Biochemist: The target is a bacterial DUF2185 domain-containing protein: MDSPQWPFADPEETEVVTLDRIVRRESPILLVSHDADDGGWQFVDGDQVFEENGEVVLLGEIVQLDPTVLELAELPIGWHAWRPSLDHPWRIAEGEPPANAADEPDTEAEIRD

The starting nanobody, numbered sequentially along its chain, is: QVQLVESGGGLVQPGGSLRLSCAASGFNFKLFRMNWVRQPPGKGLEWVSGITPLGGTTVYADSVEGRFTIIRDNDKKMVYLQMTSLKTEDTAVYYCAKDLGLPGYSRPGDYEHEGQGTQVTVSS

Modelled complex:
């Protein structure tokens, strides 16, 4: 039986930011940022965010919530990834993520899911 | 209630040092980039320094780089500004300000302070 390997350079215990509605499994992860400024990770749904929506969790907990984020383990610092729904492959681009995932152009690179 | 309470200001001679503190409460402190901004007499707000939520990157205005150090303590919910080699031009009210760097958070690009600030006066 093959054991899963941890593919991120960051350990499972790395603190990352997400949304309360994602932690509650009420909303999907549709936008991921590997922040240029501090190497932090943000996992959000592409919708409006207010201060009270932010949650700090462990990177390992994000993977338990949605294993498809493992495909982004090598997303470089300063890049982001998005998809319009869980049924779509991740697309990636360099730069700051948009405020809304629907604003990303379709001309960006695609990561095979 | 969100609160940012600045302290540690005072009167100091040129070349002196001060350490400013900002105590934060009422919000999830480690989600936020933290900044120091200042208002010199008769002037508008001027950004001084910033620190990322995890503390991995610090940035400084050109006028203070090499003299000031921003530090955060996420366990104590504190931000500090260690100031050295103070100049008369550093005279201002200093404020800390928070900024959420999370995708989907829309806020105008203004630094909005929430506390009363702390007065730093550098005078012979």
């Amino acid at each position: 039986m093959d054991s899963p390997q941890w593919p991120f350079a960051d350990p499972e215990e790395t603190e990352v930011v997400t949304l309360d509605r994602i932690v509650r499994r009420e909303s999907p992860i549709l936008l991921v940022s590997h922040d240029a400024d501090d190497g932090g990770w943000q996992f959000v749904d592409g919708d409006q965010v207010f201060e009270e929506n932010g949650e700090v969790v462990l990177l390992g907990e994000i993977v338990q919530l949605d294993p498809t984020v493992l495909e982004l383990a090598e997303l470089p610092i300063g890049w982001h990834a998005w998809r319009p729904s869980l049924d779509h492959p991740w697309r990636i681009a360099e730069g700051e993520p948009p405020a809304n995932a629907a604003d990303e152009p379709d001309t960006e690179a695609e990561i095979r899911d | 209630q969100v609160q940012l309470v600045e302290s540690g200001g005072g009167l100091v001679q040129p070349g002196g040092s001060l350490r400013l503190s900002c105590a934060a409460s009422g919000f999830n402190f480690k989600l936020f980039r933290m900044n120091w901004v200042r208002q010199p007499p008769g002037k508008g707000l001027e950004w001084v320094s910033g620190i990322t939520p995890l503390g991995g990157t610090t940035v400084y205005a050109d006028s203070v780089e090499g003299r000031f150090t921003i530090i955060r303590d996420n366990d104590k919910k504190m931000v500090y500004l260690q100031m050295t080699s103070l100049k008369t031009e550093d005279t201002a009210v200093y404020y800390c300000a928070k900024d959420l760097g999370l995708p989907g958070y829309s806020r105008p690009g203004d630094y909005e302070h929430e506390g009363q600030g702390t007065q730093v006066t550098v005078s012979s």

Structural biologist: The structures and outcomes we discuss are computed predictions, plausible but unverified by measurement.

Biochemist: Binder Leu102 rests against target Val17, Gln42 and Val49, and binder Tyr105 against target Val49, Phe50 and Glu51. What happens to binding with Leu102Arg and Tyr105Phe?

Structural biologist: It is predicted to weaken, so the starting design remains the parent, the one we build on. No reliable binding position emerges. A charge between valines may be costly, but the lost tyrosine hydroxyl could also matter.

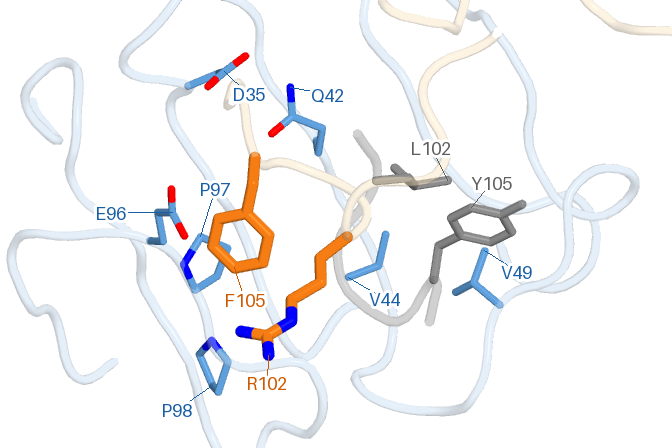
Leu102Arg and Tyr105Phe on the parent's pose near target Gln42, Val44 and Val49, with old side chains gray, new ones orange and target residues blue. Here and below, any dashes link polar atoms that lie close in one sampled model; a bond that most other predictions lack is treated as absent in the text.

Biochemist: Binder Gly55 has no lasting contact, while Gly104 forms a backbone-to-backbone hydrogen bond with target Val49. Is a variant with Gly55Tyr and Gly104Leu likely to gain or lose affinity?

Structural biologist: Likely to gain, and it becomes the parent. The binder shifts, losing its Arg33 salt bridge to target Asp37. Tyr55 hydrogen-bonds to the target's Glu15 backbone and lies against Asp38 and Gly40. Leu104 meets target Ser33, Gln42, Val44 and Pro97, with a backbone hydrogen bond to Gln42. Both plausibly fill space that glycine leaves empty.

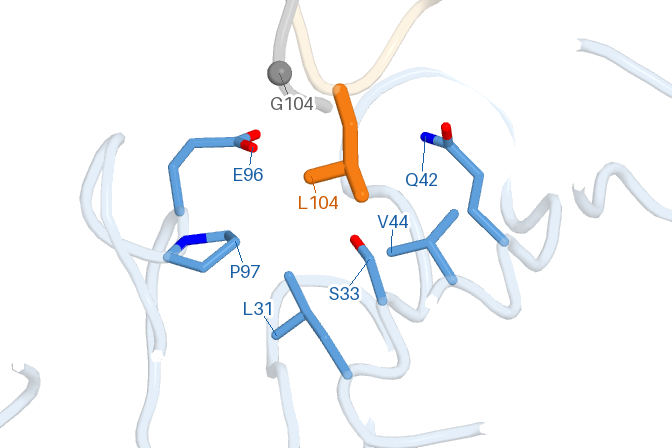
Gly104Leu near target Ser33, Gln42, Val44 and Pro97, with the old binder laid onto the new pose.

Biochemist: Binder Leu31 contacts target Val17, Gly54 and Val56, and Leu104 has the contacts you just described. After Leu31Ile and Leu104Glu, how well does it bind?

Structural biologist: Probably far less well, and its placement becomes uncertain. Glutamate may suit the partly nonpolar patch poorly, or isoleucine's branching may spoil the fit.

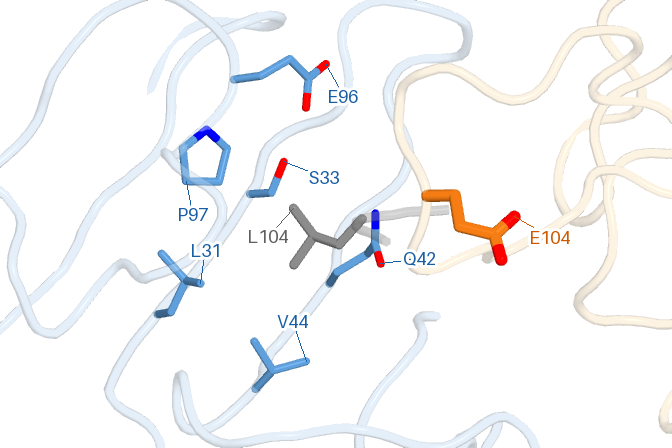
Leu104Glu on the parent's pose, near target Gln42, Val44 and Pro97.

Biochemist: Binder Leu54 sits against target Glu15, Val16 and Val56. How does Leu54Arg change affinity?

Structural biologist: It probably lowers it sharply, leaving no dependable model of the complex. Despite the nearby glutamate, a long, charged side chain may be hard to accommodate beside two valines.

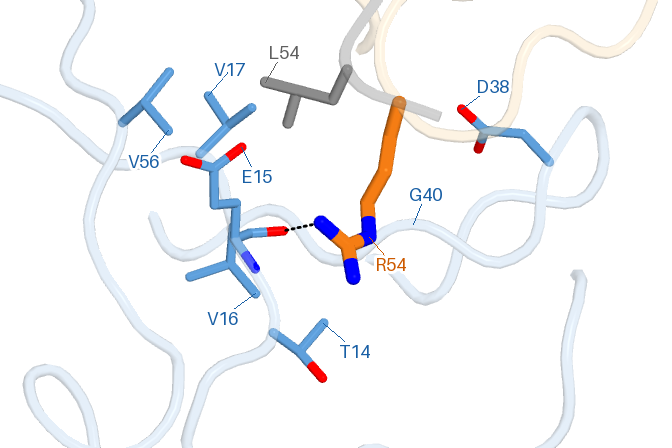
Leu54Arg near target Glu15, Val16 and Val56.

Biochemist: Binder Lys30 forms a salt bridge with target Glu15, and binder Pro103 leans on target Gln42. What happens if we go with Lys30Ser and Pro103Gln?

Structural biologist: Predicted binding gets much weaker, with no clear docking arrangement. Serine cannot keep the charge pair, and removing proline may loosen the loop; either could be responsible.

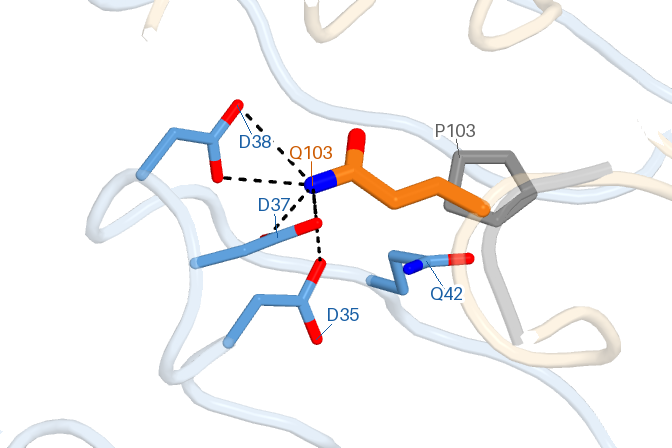
Pro103Gln near target Asp35, Asp37, Asp38 and Gln42.

Biochemist: Binder Thr57 only grazes target Asp37 and Asp38, while Pro103 still meets target Gln42. Would Thr57His with Pro103Asn gain or lose affinity?

Structural biologist: It would likely lose a great deal. The binder cannot be placed reliably. Losing proline's rigidity is again a suspect, though histidine may contribute.

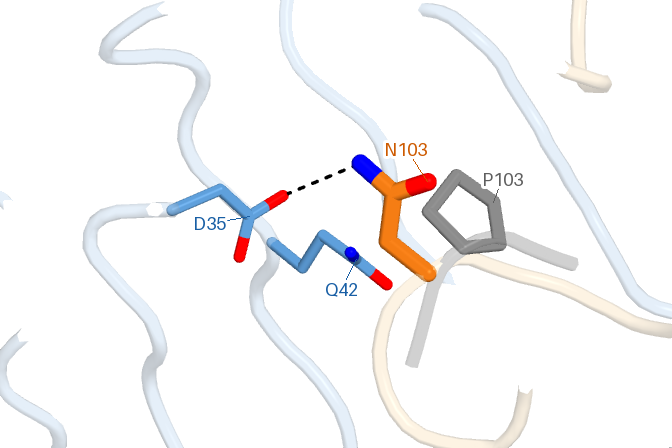
Pro103Asn near target Asp35 and Gln42.

Biochemist: Binder Leu104 covers target Ser33, Gln42, Val44 and Pro97. After Leu104Ser alone, how well does it bind?

Structural biologist: Probably less well. Serine keeps the backbone hydrogen bond to target Gln42 and adds one from its side chain, and a shift restores the salt bridge from binder Arg33 to target Asp37. Leucine's packing is gone, however, and seems worth more than these polar gains.

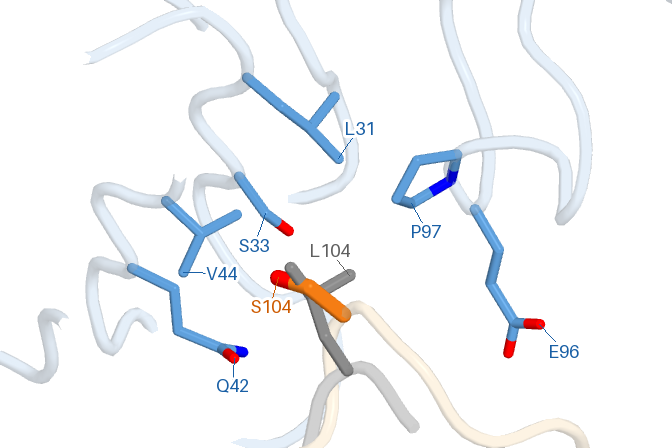
Leu104Ser near target Ser33, Gln42, Val44 and Pro97.

Biochemist: Binder Thr52 touches target Asp37 and Asp38, hydrogen-bonding to the latter. How does Thr52Tyr change affinity?

Structural biologist: It probably raises it, and this variant becomes the parent. Tyrosine contacts both aspartates but hydrogen-bonds to Asp37 instead. Its ring may cover this acidic loop more fully while still offering a hydroxyl.

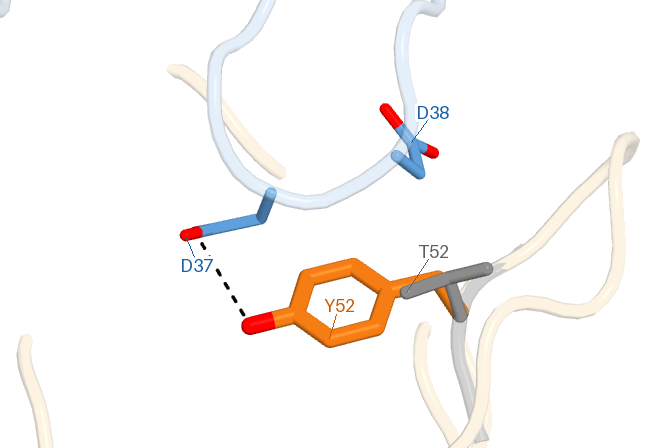
Thr52Tyr beside target Asp37 and Asp38.

Biochemist: Binder Lys30 pairs with target Glu15 and touches Val56; binder Tyr55 now lies against target Thr14, Asp38 and Gly40. What happens with Lys30His and Tyr55Leu?

Structural biologist: Binding is expected to weaken greatly, and no convincing complex emerges. Shorter, mostly neutral histidine probably sacrifices the salt bridge, while leucine may cover less surface than the ring.

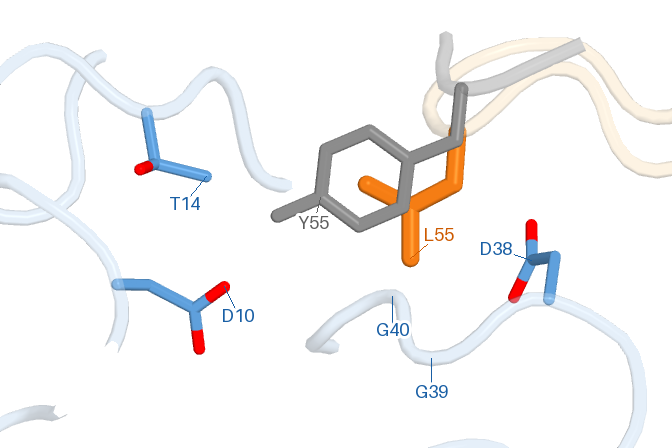
Tyr55Leu on the parent's pose, near target Thr14, Asp38 and Gly40.

Biochemist: Binder Lys98 forms a salt bridge with target Glu51, and Pro103 now just brushes target Gln42. Assess Lys98Arg with Pro103Lys: gain or loss?

Structural biologist: Likely a loss of affinity. Arg98 keeps the bridge, and Lys103 adds others to target Asp35, Asp37 and Asp38. But the binder shifts, losing hydrogen bonds from its Tyr52 to target Asp37 and its Gly101 backbone to target Glu51. The new charge pairs may not repay that disturbance.

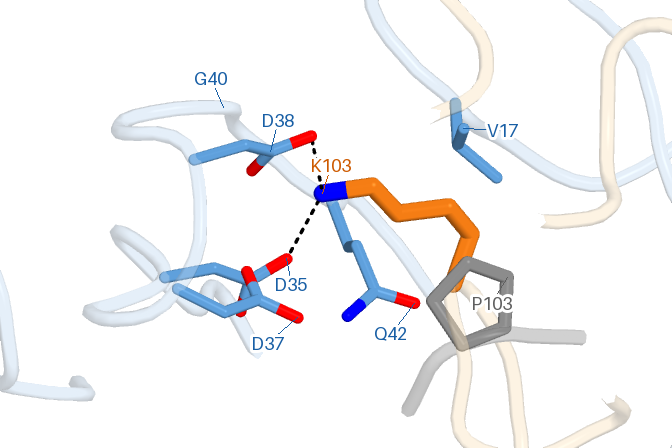
Pro103Lys near target Asp35, Asp37, Asp38 and Gln42.

Biochemist: Binder Leu102 now rests on target Gly54. After Leu102His, how well does it bind?

Structural biologist: Probably far less well, with no trustworthy placement. Glycine exposes the target's backbone to close packing, which leucine may manage better than a polar ring.

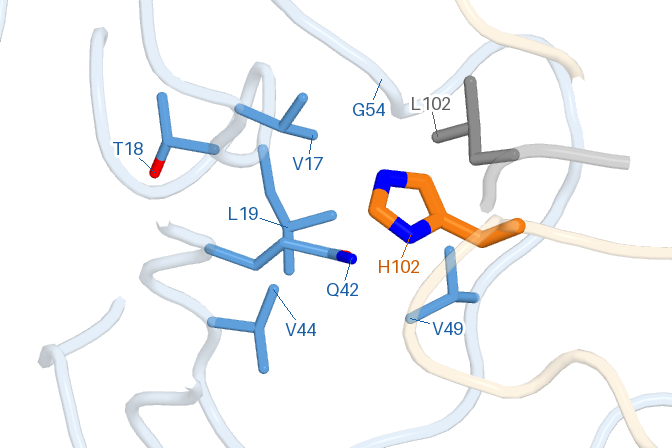
Leu102His near target Val17, Leu19, Val49 and Gly54.

Biochemist: Binder Leu31 nestles against target Val17, Gly54 and Val56. How does Leu31Met change affinity?

Structural biologist: It probably lowers it substantially. Methionine reaches target Gly54, Glu55 and Val56 but loses Val17. That suggests leucine's shape matters as well as its nonpolar character, although the contact change is small for such a drop.

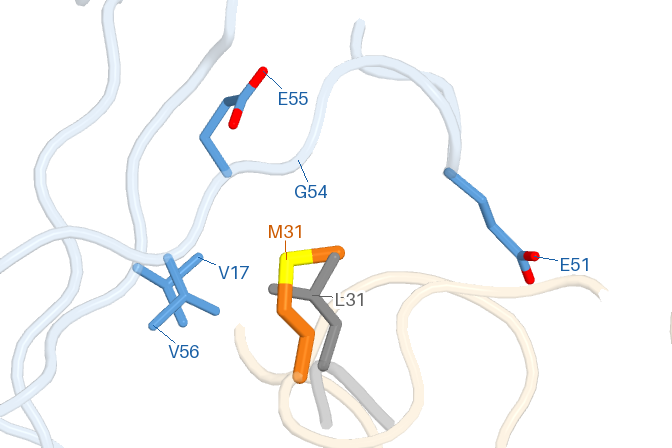
Leu31Met near target Val17, Gly54, Glu55 and Val56.

Biochemist: Binder Tyr52 lies over target Asp37 and Asp38, bonding to Asp37, and Pro103 skims target Gln42. What happens with Tyr52Thr and Pro103Ala?

Structural biologist: Modelled binding gets much weaker. Thr52 bonds to target Asp38 again, and Ala103 makes only faint contact. Binder Gly101 and Leu102 lose their holds on target Glu51 and Gly54, respectively. Undoing the favorable tyrosine probably hurts, and alanine may also relax the loop.

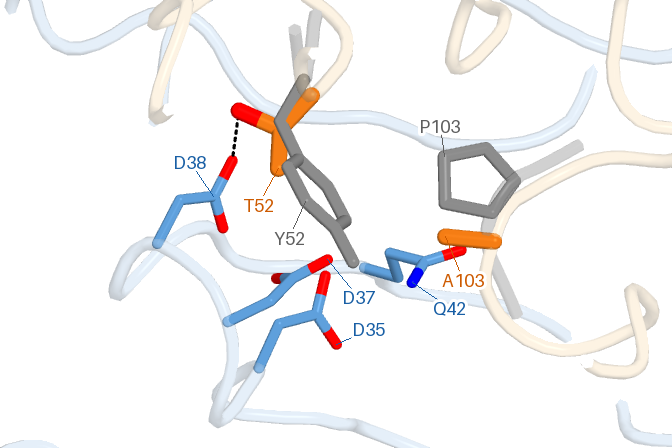
Tyr52Thr and Pro103Ala near target Asp35, Asp37, Asp38 and Gln42.

Biochemist: Binder Leu54 still contacts target Glu15, Val16 and Val56. Is Leu54Gln likely to gain or lose affinity?

Structural biologist: Likely neither, and the parent keeps leucine. Glutamine hydrogen-bonds to the target backbone at Glu15 and Trp41 and touches Gly40. Those bonds may offset the lost nonpolar packing, so this position apparently accepts a neutral polar side chain.

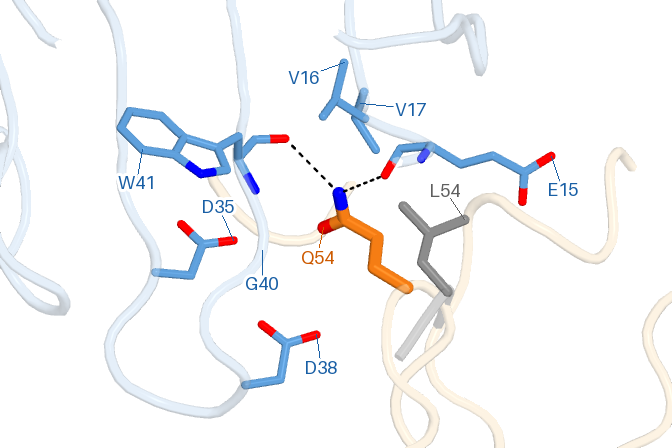
Leu54Gln near target Glu15, Gly40 and Trp41.

Biochemist: Binder Asp99 has only a glancing contact with target Glu51. After Asp99Tyr, how well does it bind?

Structural biologist: Probably much less well. Tyrosine finds no steady partner, and the small contact changes elsewhere don't explain the loss. Aspartate might support the shape of the binder's own loop.

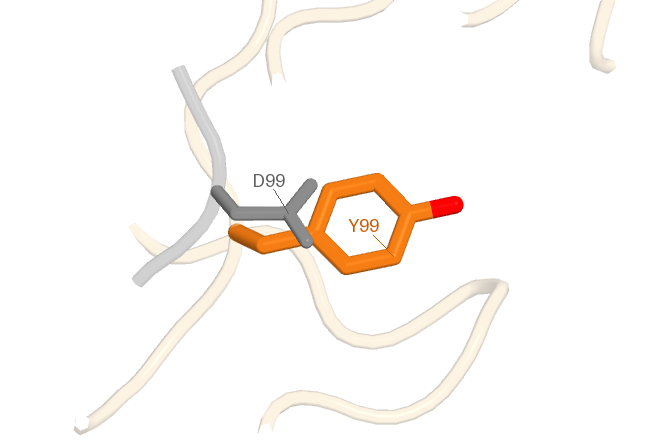
Asp99Tyr, with no target residue close enough to be drawn.

Biochemist: In this parent, binder Leu104 touches target Pro97 and bonds through its backbone to target Gln42. How does Leu104His change affinity?

Structural biologist: It probably lowers it greatly. Histidine hydrogen-bonds to target Asp35 and contacts Glu96 and Pro97, but the binder moves, and its Gly101 and Leu102 let go of target Glu51 and Gly54. Accommodating the polar ring may pull the loop out of place.

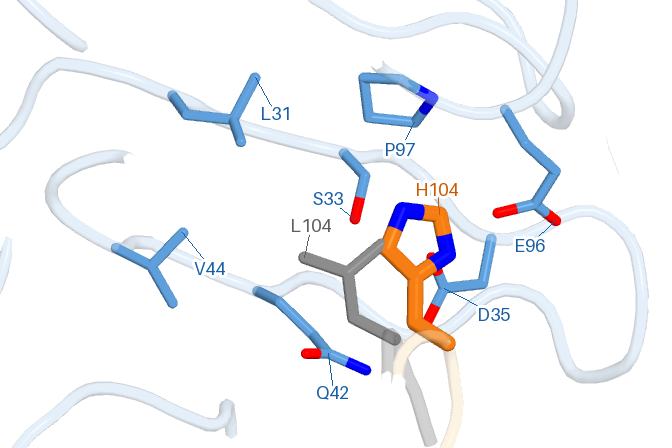
Leu104His near target Asp35, Glu96 and Pro97.

Biochemist: Binder Tyr52 bonds to target Asp37, while Tyr105 lies against target Val44 and Val49. What happens with Tyr52Thr and Tyr105Arg?

Structural biologist: Binding is predicted to fall steeply. Thr52 bonds to target Asp38 instead, Arg105 makes no lasting contact, and a shift brings binder Glu112 near the like-charged target Glu51. Lost aromatic packing and repulsion plausibly compound the cost of reverting position 52.

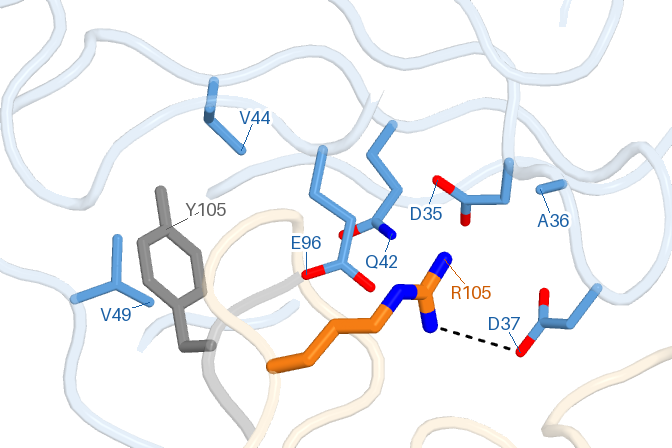
Tyr105Arg near target Gln42, Val44 and Val49.

Biochemist: Binder Tyr55 contacts target Thr14, Asp38 and Gly40, and binder Thr57 meets target Asp38. Assess Tyr55Arg with Thr57Arg: gain or loss?

Structural biologist: Likely a gain in affinity, making this the parent. Arg55 forms a salt bridge with target Asp10, bonds to the Gly39 backbone and lies along Gly39 and Gly40. Binder Arg57 bonds to the target's Asp37 backbone and rests against Asp37 and Asp38. Long, positive hydrogen-bond donors seem suited to this acidic surface, though neither replacement can take sole credit.

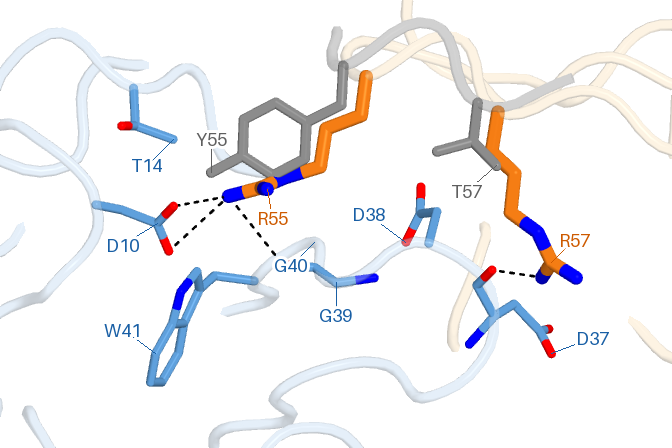
Tyr55Arg and Thr57Arg near target Asp10, Asp37, Asp38 and Gly39.

Biochemist: Binder Arg55 holds target Asp10, Gly39 and Gly40, whereas binder Asp110 has no regular target partner. After Arg55His and Asp110Trp, how well does it bind?

Structural biologist: Probably less well. His55 only skims target Thr14 and Asp38 through Gly40, and Trp110 finds no stable contact. Losing arginine's salt bridge and hydrogen bond is the simplest explanation, but tryptophan could act indirectly.

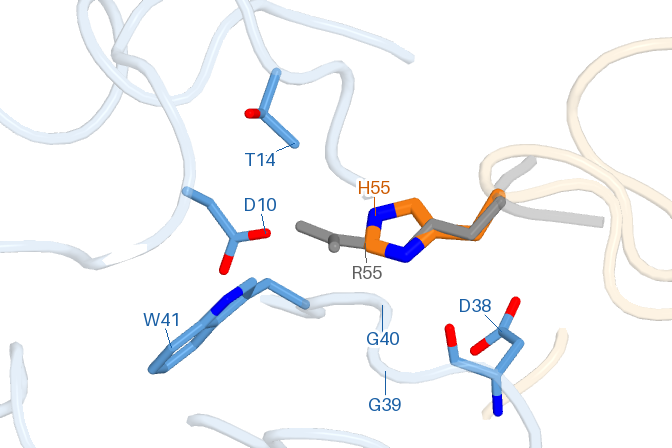
Arg55His near target Asp10, Thr14, Gly39 and Gly40.

Biochemist: Which design comes out best overall?

Structural biologist: The one carrying Thr52Tyr, Gly55Arg, Thr57Arg and Gly104Leu. It is predicted to bind far better than the start, with moderate confidence in its interface: QVQLVESGGGLVQPGGSLRLSCAASGFNFKLFRMNWVRQPPGKGLEWVSGIYPLRGRTVYADSVEGRFTIIRDNDKKMVYLQMTSLKTEDTAVYYCAKDLGLPLYSRPGDYEHEGQGTQVTVSS

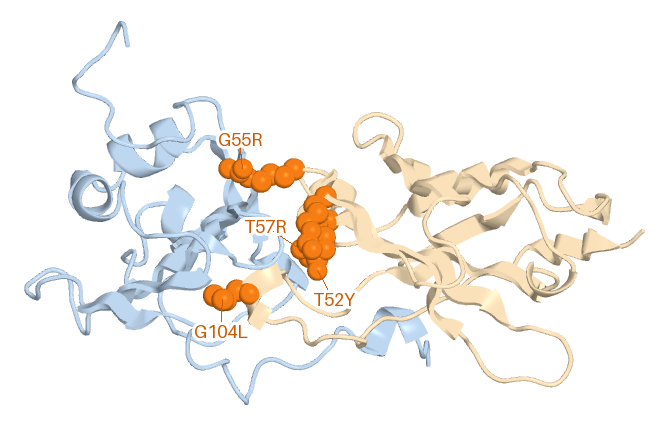
The final complex, with the target pale blue, the binder pale orange and side chains that differ from the start as orange spheres.

Biochemist: What does this target want from a binder?

Structural biologist: The predictions favor large hydrogen-bond donors around the target's Asp10 and its Asp37 to Gly40 stretch: tyrosine at binder position 52, and arginines together at 55 and 57. They also favor leucine at binder positions 31 and 102, against the target patch of Val17, Val49, Gly54 and Val56, and at 104, against target Gln42 and Pro97. Binder position 54 accepts leucine or glutamine, but arginine fares badly.

The favored design retains salt bridges from binder Lys30 and Lys98 to target Glu15 and Glu51, along with binder Pro103 and Tyr105, although none of these four is tested alone. The predictions argue against polar or charged replacements at binder positions 102 and 104, methionine at 31 and tyrosine at 99. Extra hydrogen bonds or salt bridges seem a poor trade when they displace the binder's existing contacts.